Shaping a minibinder against a restriction modification specificity protein

A cysteine sat near the middle of the binding site, partway along a helical stretch with isoleucines on one side of it and a glutamate and aromatic residues on the other. It belonged to the target, a restriction modification system DNA specificity domain-containing protein from Bacillaceae.

Target sequence: MSIEEVCELISDCPHSTPKYIEEGQYPAIRSSDIELGKVDIINAKRVSEQDYLDRTKRIEPQKGDIIYCREGSGDVGKAVGKAGLLLDDKVCLAQRVVLLRPNIEQVLPTYFVYALNSPIMLKQVPLNISQTTSPRINISTLRKLSLPIAPPEIQQNIVNIIEKCLDIEQQANNFYKLDGNLDALRQSILAKALRGELGTNDPSEENAIELLKEVLQEKVK

Starting binder sequence: SEREEIEELFEDAIETSEELYEEMKKRLPEVVFEIFGSWFERFMKSLESLAELNKKKGDDEEELREYLEKLKKFIKRWDELVEKFKEIVEEQ

Folding the sequences together gives this model.
């Protein structure tokens, strides 16, 4: 089924640049606020109540919505195709993201975000973006992307297994943060980069890249 | 040696995961396998990477054993899930 067929609502973000303020009450969600398939509002930049009201005039994001990264930036590079489940109300969208509201009769929001972040879906993203300095997928193309939708009665079981995989991976990664195992990790990451395997926008691979950067910075010092 | 035992546990987990992946590919409906298979393949690659890191590790082997026991239980749950999917398909 296509993304359009499983969503009751698909809406682009406001195109204006948010006016971020340090003591604002309302998170404005960017691609960098999406981690492990979830939207993290705690460290999100914030806007005033007036800017929040302006940015939510057309559509107000709500719990169960998916925030999808449609355009990359110089800092993140490979953000296109990354999706996060919104767990909170009273947020607005910043730039370069799209709101996807799943039809809950067809697809669980948690299943939907994992299907969007799946390796098979992320492999479709490079085939559908511009290869300019700001790679992006337009909304008309996004609507037509094909998504594997399991029978509704088993979707929660699929979600539970994927979440357990991610938890097991996270526990294992905590074992190997120390300096003693860095050479093998560096070589694995470099080999994947040379073969193009890190171009999937996989959140787990992004975490491995961040760990490598931290280690390299410590070695320089 | 404990290090050799841990390496064998990794090898067993990898081999079991590969066998389960091929069984899922043969037995599950294509739509279901597209999601499960792709996430499981990513998981297998992470496991292989961790096994390579472990070859040079010298210490805290008890935590690694606990991880591998959780991994074995998790692989068994995948097998049960495959059987459940087959039952659902056969009822249609």

The 92-residue binder met the target with its second and third helices. On the second, V31, E34, I35, S38 and W39 covered a patch that included target A115, P119, I120 and P148, while later residues ran past the cysteine, C165, toward target E169 and Y176. The third helix lay along the target from I161 to F175. All structures and outcomes described here were computed, and none was measured in an experiment. Each candidate was made by mutating the best design so far, initially the starting binder.

1. R42S replaced an arginine on the binder's second helix that formed a salt bridge with target E169. The candidate scored below the starting design and was set aside. The model could not place it reliably on the target, so there were no new contacts to interpret. Serine is short and uncharged, and it probably could not reach the glutamate that the arginine had held.

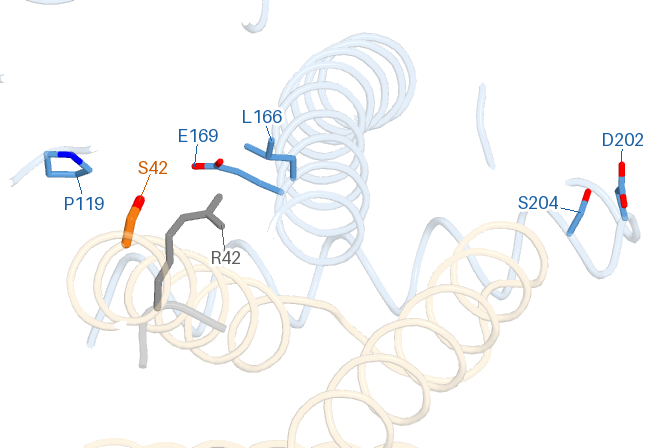
R42S is shown near target P119, L166 and E169, with the old side chain in gray, the new one in orange and target residues in blue. The close-ups each come from a single predicted structure, whose polar contacts are dashed; only those that persist from model to model count as bonds in the text.

2. F43Y added a hydroxyl group to the neighboring binder residue, whose ring rested against target C165 and E169. This candidate ranked worse than the start, and the mutation was dropped. Its position on the target was uncertain. One plausible reading is that the space beside the target helix could not accommodate a longer ring with a polar tip.

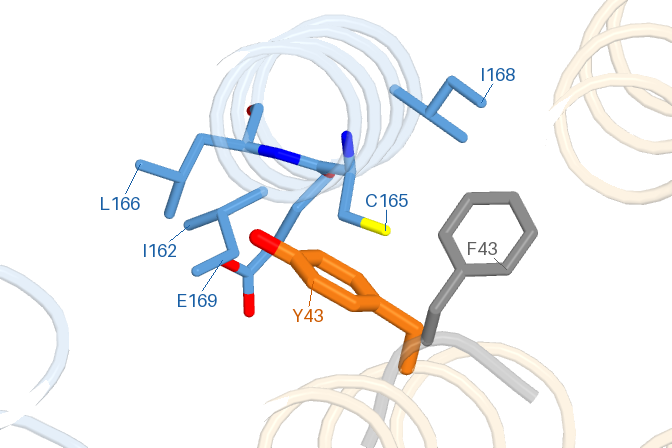
F43Y is shown with target I162, C165, L166, I168 and E169.

3. S38D put a carboxylate on the second helix, where the binder's small serine had fitted against target P119 and I120. By the model, the candidate was less likely to bind than the start, which remained the best design so far. No dependable arrangement of the complex emerged. Pressing a charge against proline and isoleucine would strip away its water without supplying a partner, which may explain the result.

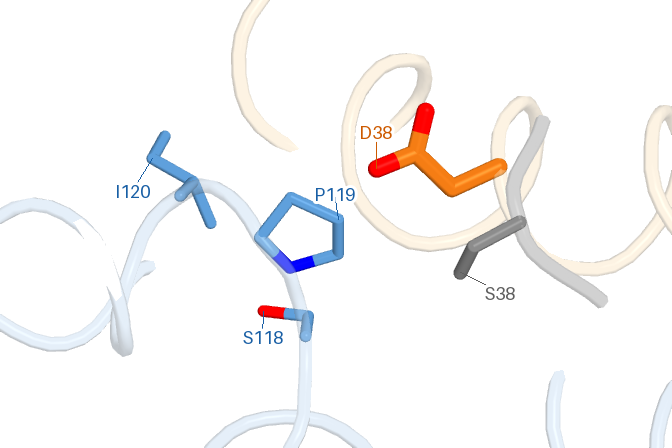
S38D appears beside target S118, P119 and I120.

4. W39F+L64K changed a helix residue and a loop residue together. Binder W39 lay among target Y114, N117, S118, P119, I162 and L166 and formed a hydrogen bond to the backbone of Y114, whereas L64, in the loop, had no consistent contact with the target. The pair was expected to give a weaker binder than the start and was not kept. The model left the binding geometry unresolved. Phenylalanine lacks both the size of tryptophan and its ring NH donor, making W39F the likelier cause, although neither mutation was tried alone.

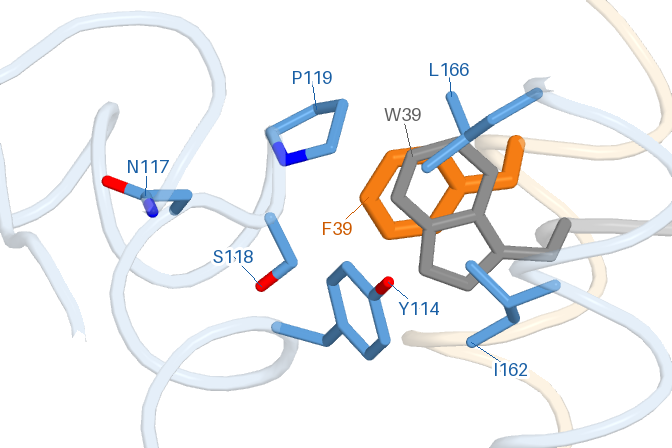
W39F is drawn among target Y114, N117, S118, P119, I162 and L166.

5. K57F placed an aromatic ring near the end of the binder's second helix, where the lysine had only grazed target F175. The candidate ranked about level with the start, so the lysine stayed. The new ring lay against target D179. An aspartate offers little nonpolar surface, so this contact probably added little.

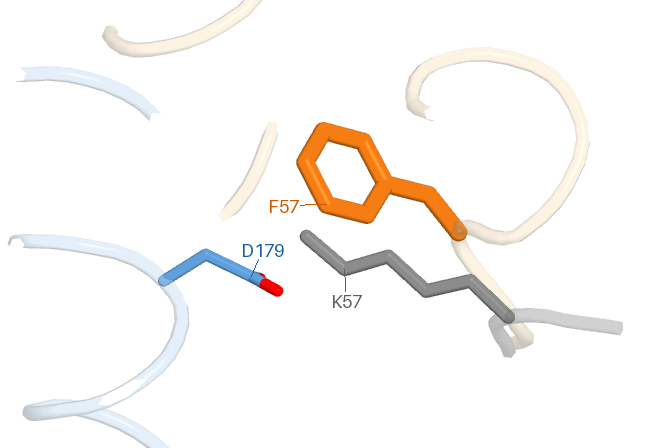
K57F is shown with target D179, with the old binder laid onto the new pose.

6. I88F enlarged a residue near the end of the binder's third helix that had made only glancing contact with target I154. The candidate scored above the start and became the best design so far. F88 nestled against target I154, N157, I158 and I161. Elsewhere, binder R77 gained a salt bridge with target D167 and contact with Q171, while binder W78 left target C165. The larger ring apparently reached an isoleucine-rich surface that the shorter side chain had left mostly uncovered.

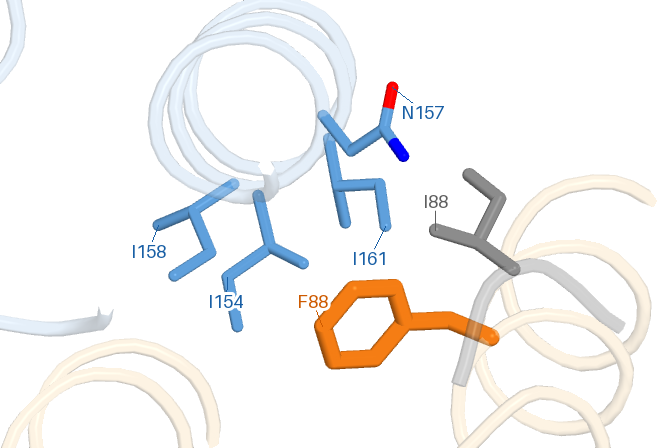
I88F is shown with target I154, N157, I158 and I161, with the old binder superimposed on the new pose.

7. F43A, made in the design carrying F88, removed the second-helix ring that lay against target C165, L166 and E169. The candidate ranked far better, and the mutation was carried forward. A43 itself only brushed target C165 and E169, but the binder shifted its position. Binder I35 now met target I162, binder F40 met C165, and binder R42 lay against E169. The contacts of binder F36 with target I158 and binder L50 with target Y176 were lost, as was the salt bridge from binder R77 to target D167. Together with the tyrosine result, this suggested that a bulky residue at position 43 kept its neighbors from settling onto the target. A side chain can make contacts of its own and still be in the way.

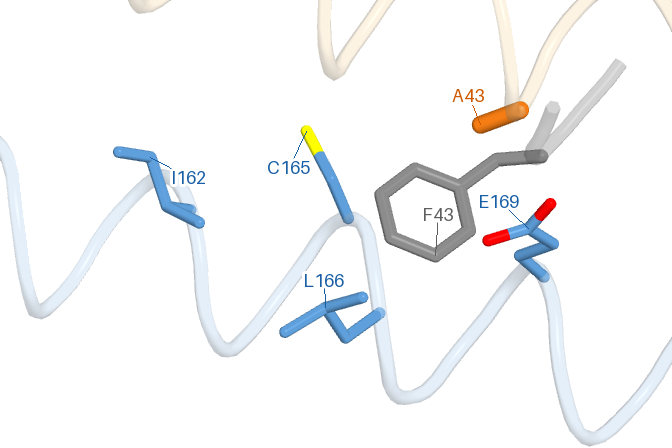
F43A appears with target I162, C165, L166 and E169.

8. F85L exchanged a third-helix ring for a smaller, branched side chain at a position facing target I161, K164 and C165. The candidate scored far below the best design so far and was discarded. L85 retained only the contact with target I161, and binder I35 lost touch with target I162. Leucine preserved the nonpolar character of the position, so the likely shortfall was in reach and shape.

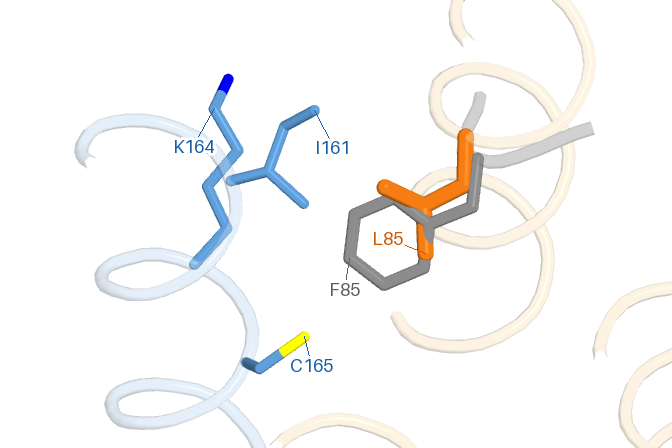
F85L is drawn beside target I161, K164 and C165.

9. E34L+F85M altered both contacting helices. Binder E34 had rested on target I120 and P148, and binder F85 on target I161, K164 and C165. A weaker binder was predicted, and neither mutation was retained. L34 touched only target P148, and M85 only target I161. Binder A43 gained a backbone hydrogen bond to target E169 and binder L81 reached C165, but binder S46 lost its hydrogen bond to E169 and binder F40 left C165. Methionine, like leucine, seemed unable to cover the surface that the ring had spanned, though its effect could not be separated from that of E34L.

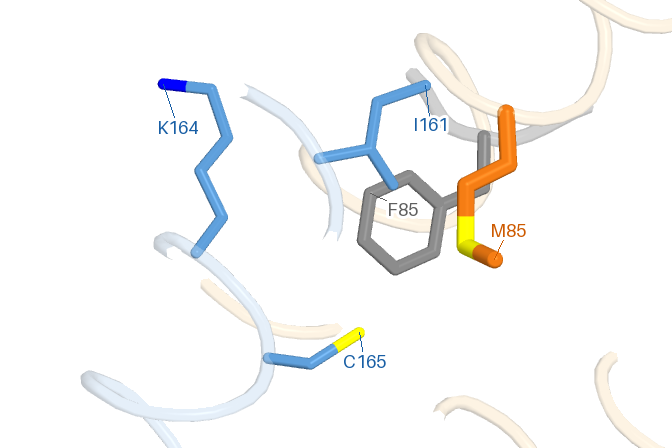
F85M is shown with target I161, K164 and C165.

10. F74V shortened a third-helix residue whose ring lay across target I168, Q171, A172 and F175. The model judged this candidate far less likely to bind, so F74 remained. Valine reached only target F175, and at the distant end of the interface binder V32, E34 and I35 lost contacts with target I158, I120 and Y111, respectively. Gains elsewhere, including a restored salt bridge between binder R77 and target D167, evidently did not compensate. The ring probably helped seat the whole binder, and valine's low preference for helices may have added to the cost.

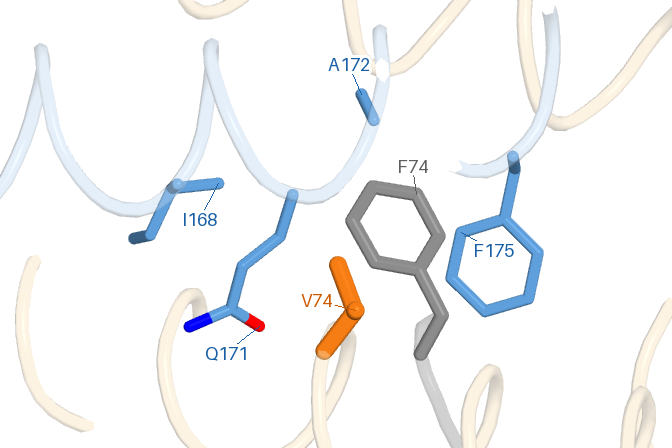
F74V appears among target I168, Q171, A172 and F175.

11. S46Y introduced a large ring on the second helix in place of a serine that formed a hydrogen bond with target E169. The candidate scored about the same as the best design so far and was not adopted. Y46 lay against target E169, A172 and Y176, with a backbone hydrogen bond to Y176. Other contacts were traded: binder F36 and L50 regained target I158 and Y176, while binder V32, F40 and R42 lost their packing against target I158, C165 and E169. The gains and losses appeared to cancel.

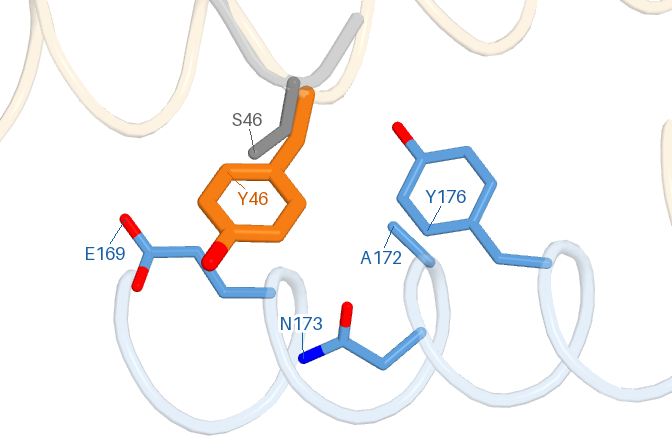
S46Y is drawn with target E169, A172, N173 and Y176.

12. K57R+F85D exchanged one positive residue for another and a ring for an acid. In the best design so far, binder K57 formed salt bridges with target D179 and D183 while lying near the like-charged R186, and binder F85 covered target I161, K164 and C165. The combination ranked far worse and was dropped. R57 kept the salt bridges, but D85 touched only target I161, and binder I35 and F40 lost target I162 and C165. Neither mutation was isolated, but the earlier variants at position 85 pointed to the loss of the ring, perhaps aggravated by a charge beside isoleucine.

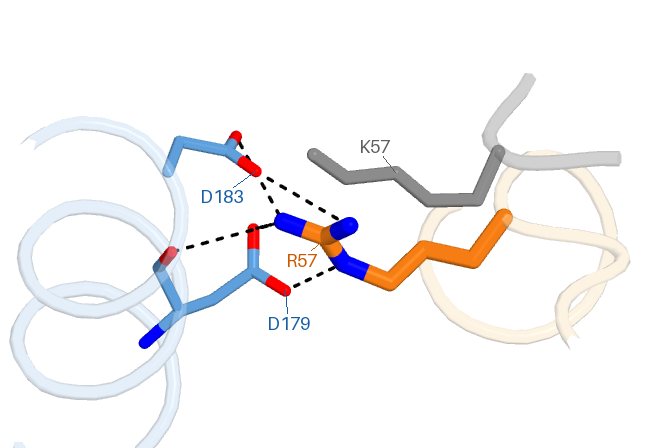
K57R is shown beside target D179 and D183.

13. F36L+K70E changed a second-helix ring that touched target I161 and a third-helix lysine that touched target F175 and V220. The candidate was expected to be a stronger binder and became the best design so far. L36 contacted both I158 and I161 of the target, while E70 kept only F175. Binder R77, L81 and K84 gained packing against target Q171, C165 and K164, respectively, although binder F40 left C165 and binder S46 lost its hydrogen bond to E169. Leucine may have fitted the isoleucine surface more neatly, or glutamate may have helped the third helix settle. The credit belonged to the pair.

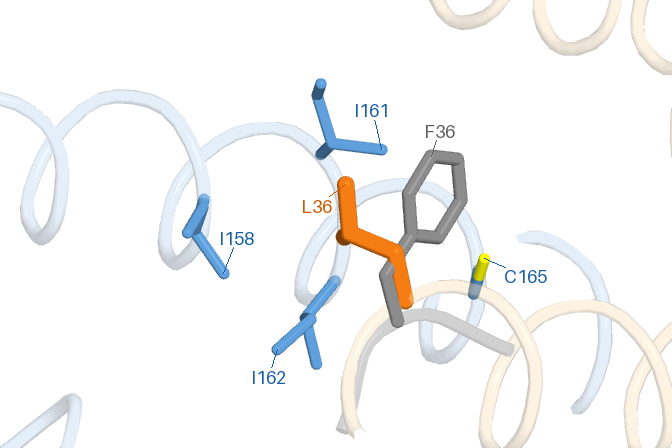
F36L appears with target I158, I161, I162 and C165.

14. Q92G removed the side chain of the binder's terminal residue, which had lightly touched target I154. The ranking was essentially unchanged, and the glutamine was kept. G92 made no lasting contact with the target, while far away binder K57 gained packing against target D179. The end of the chain probably contributed little to the interface.

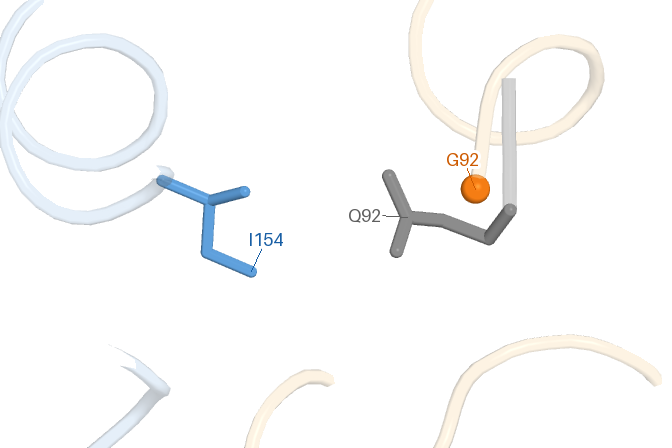
Q92G is drawn with target I154.

15. R42H+R77S replaced an arginine on each contacting helix. Binder R42 lay against target P119 and E169 and formed a salt bridge with the latter, while binder R77 rested on target Q171 and formed a hydrogen bond with it. By the model, the candidate was about as likely to bind as the best design so far, which stayed in place. H42 kept the same neighbors and made a hydrogen bond to target E169, and S77 preserved the bond to Q171. Binder L53 gained contact with target F175 as binder F74 lost it. Histidine apparently offered the reach that serine had lacked at position 42, although the two were tried in different backgrounds.

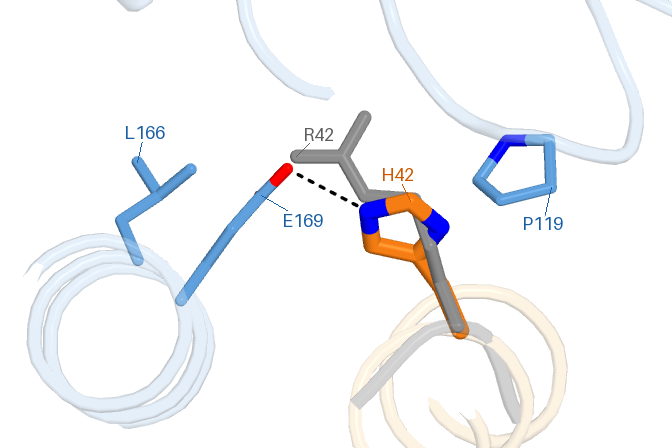
R42H is shown with target P119, L166 and E169.

The best design overall was candidate 13, which carried F36L+F43A+K70E+I88F. It ranked far better than the start, and its interface was modeled with confidence.

Final binder sequence: SEREEIEELFEDAIETSEELYEEMKKRLPEVVFEILGSWFERAMKSLESLAELNKKKGDDEEELREYLEELKKFIKRWDELVEKFKEFVEEQ

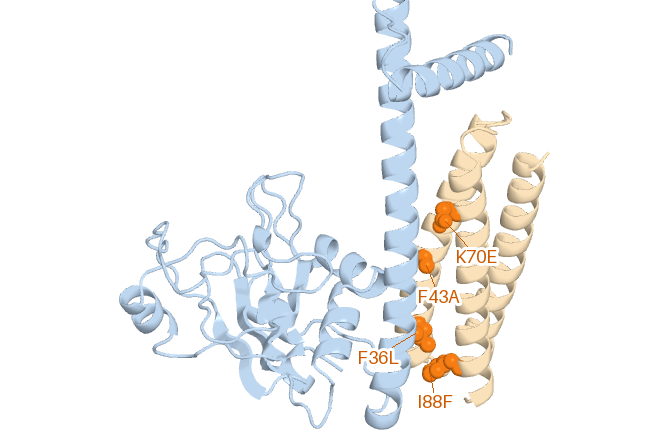
The whole final complex is shown with the target in pale blue, the binder in pale orange and the side chains that differ from the start as orange spheres.

Against this target, the predictions favored a row of phenylalanines on the binder's third helix: F74 against target I168, Q171, A172 and F175, F85 against target I161 and C165, and F88 against target N157, I158 and I161. Designs with smaller side chains at these positions ranked worse. On the second helix, they favored a small residue at position 43, opposite target C165, and a polar side chain at 42 long enough to bond with target E169. They also supported keeping serine at 38 beside target P119 and I120, and probably tryptophan at 39, with its hydrogen bond to the backbone of target Y114. Binder L36 and E70 were favored as a pair.

The changes to avoid, by these estimates, were an aromatic ring at binder position 43, an acid at 38, a very short side chain at 42, and loss of the rings at 74 and 85. Added rings at 46 or 57 and a trimmed side chain at 92 brought no predicted benefit. Bulk was favored where it covered the target's nonpolar helical surface, provided that the binder stayed small at position 43, where the helices seemed to need room to settle together.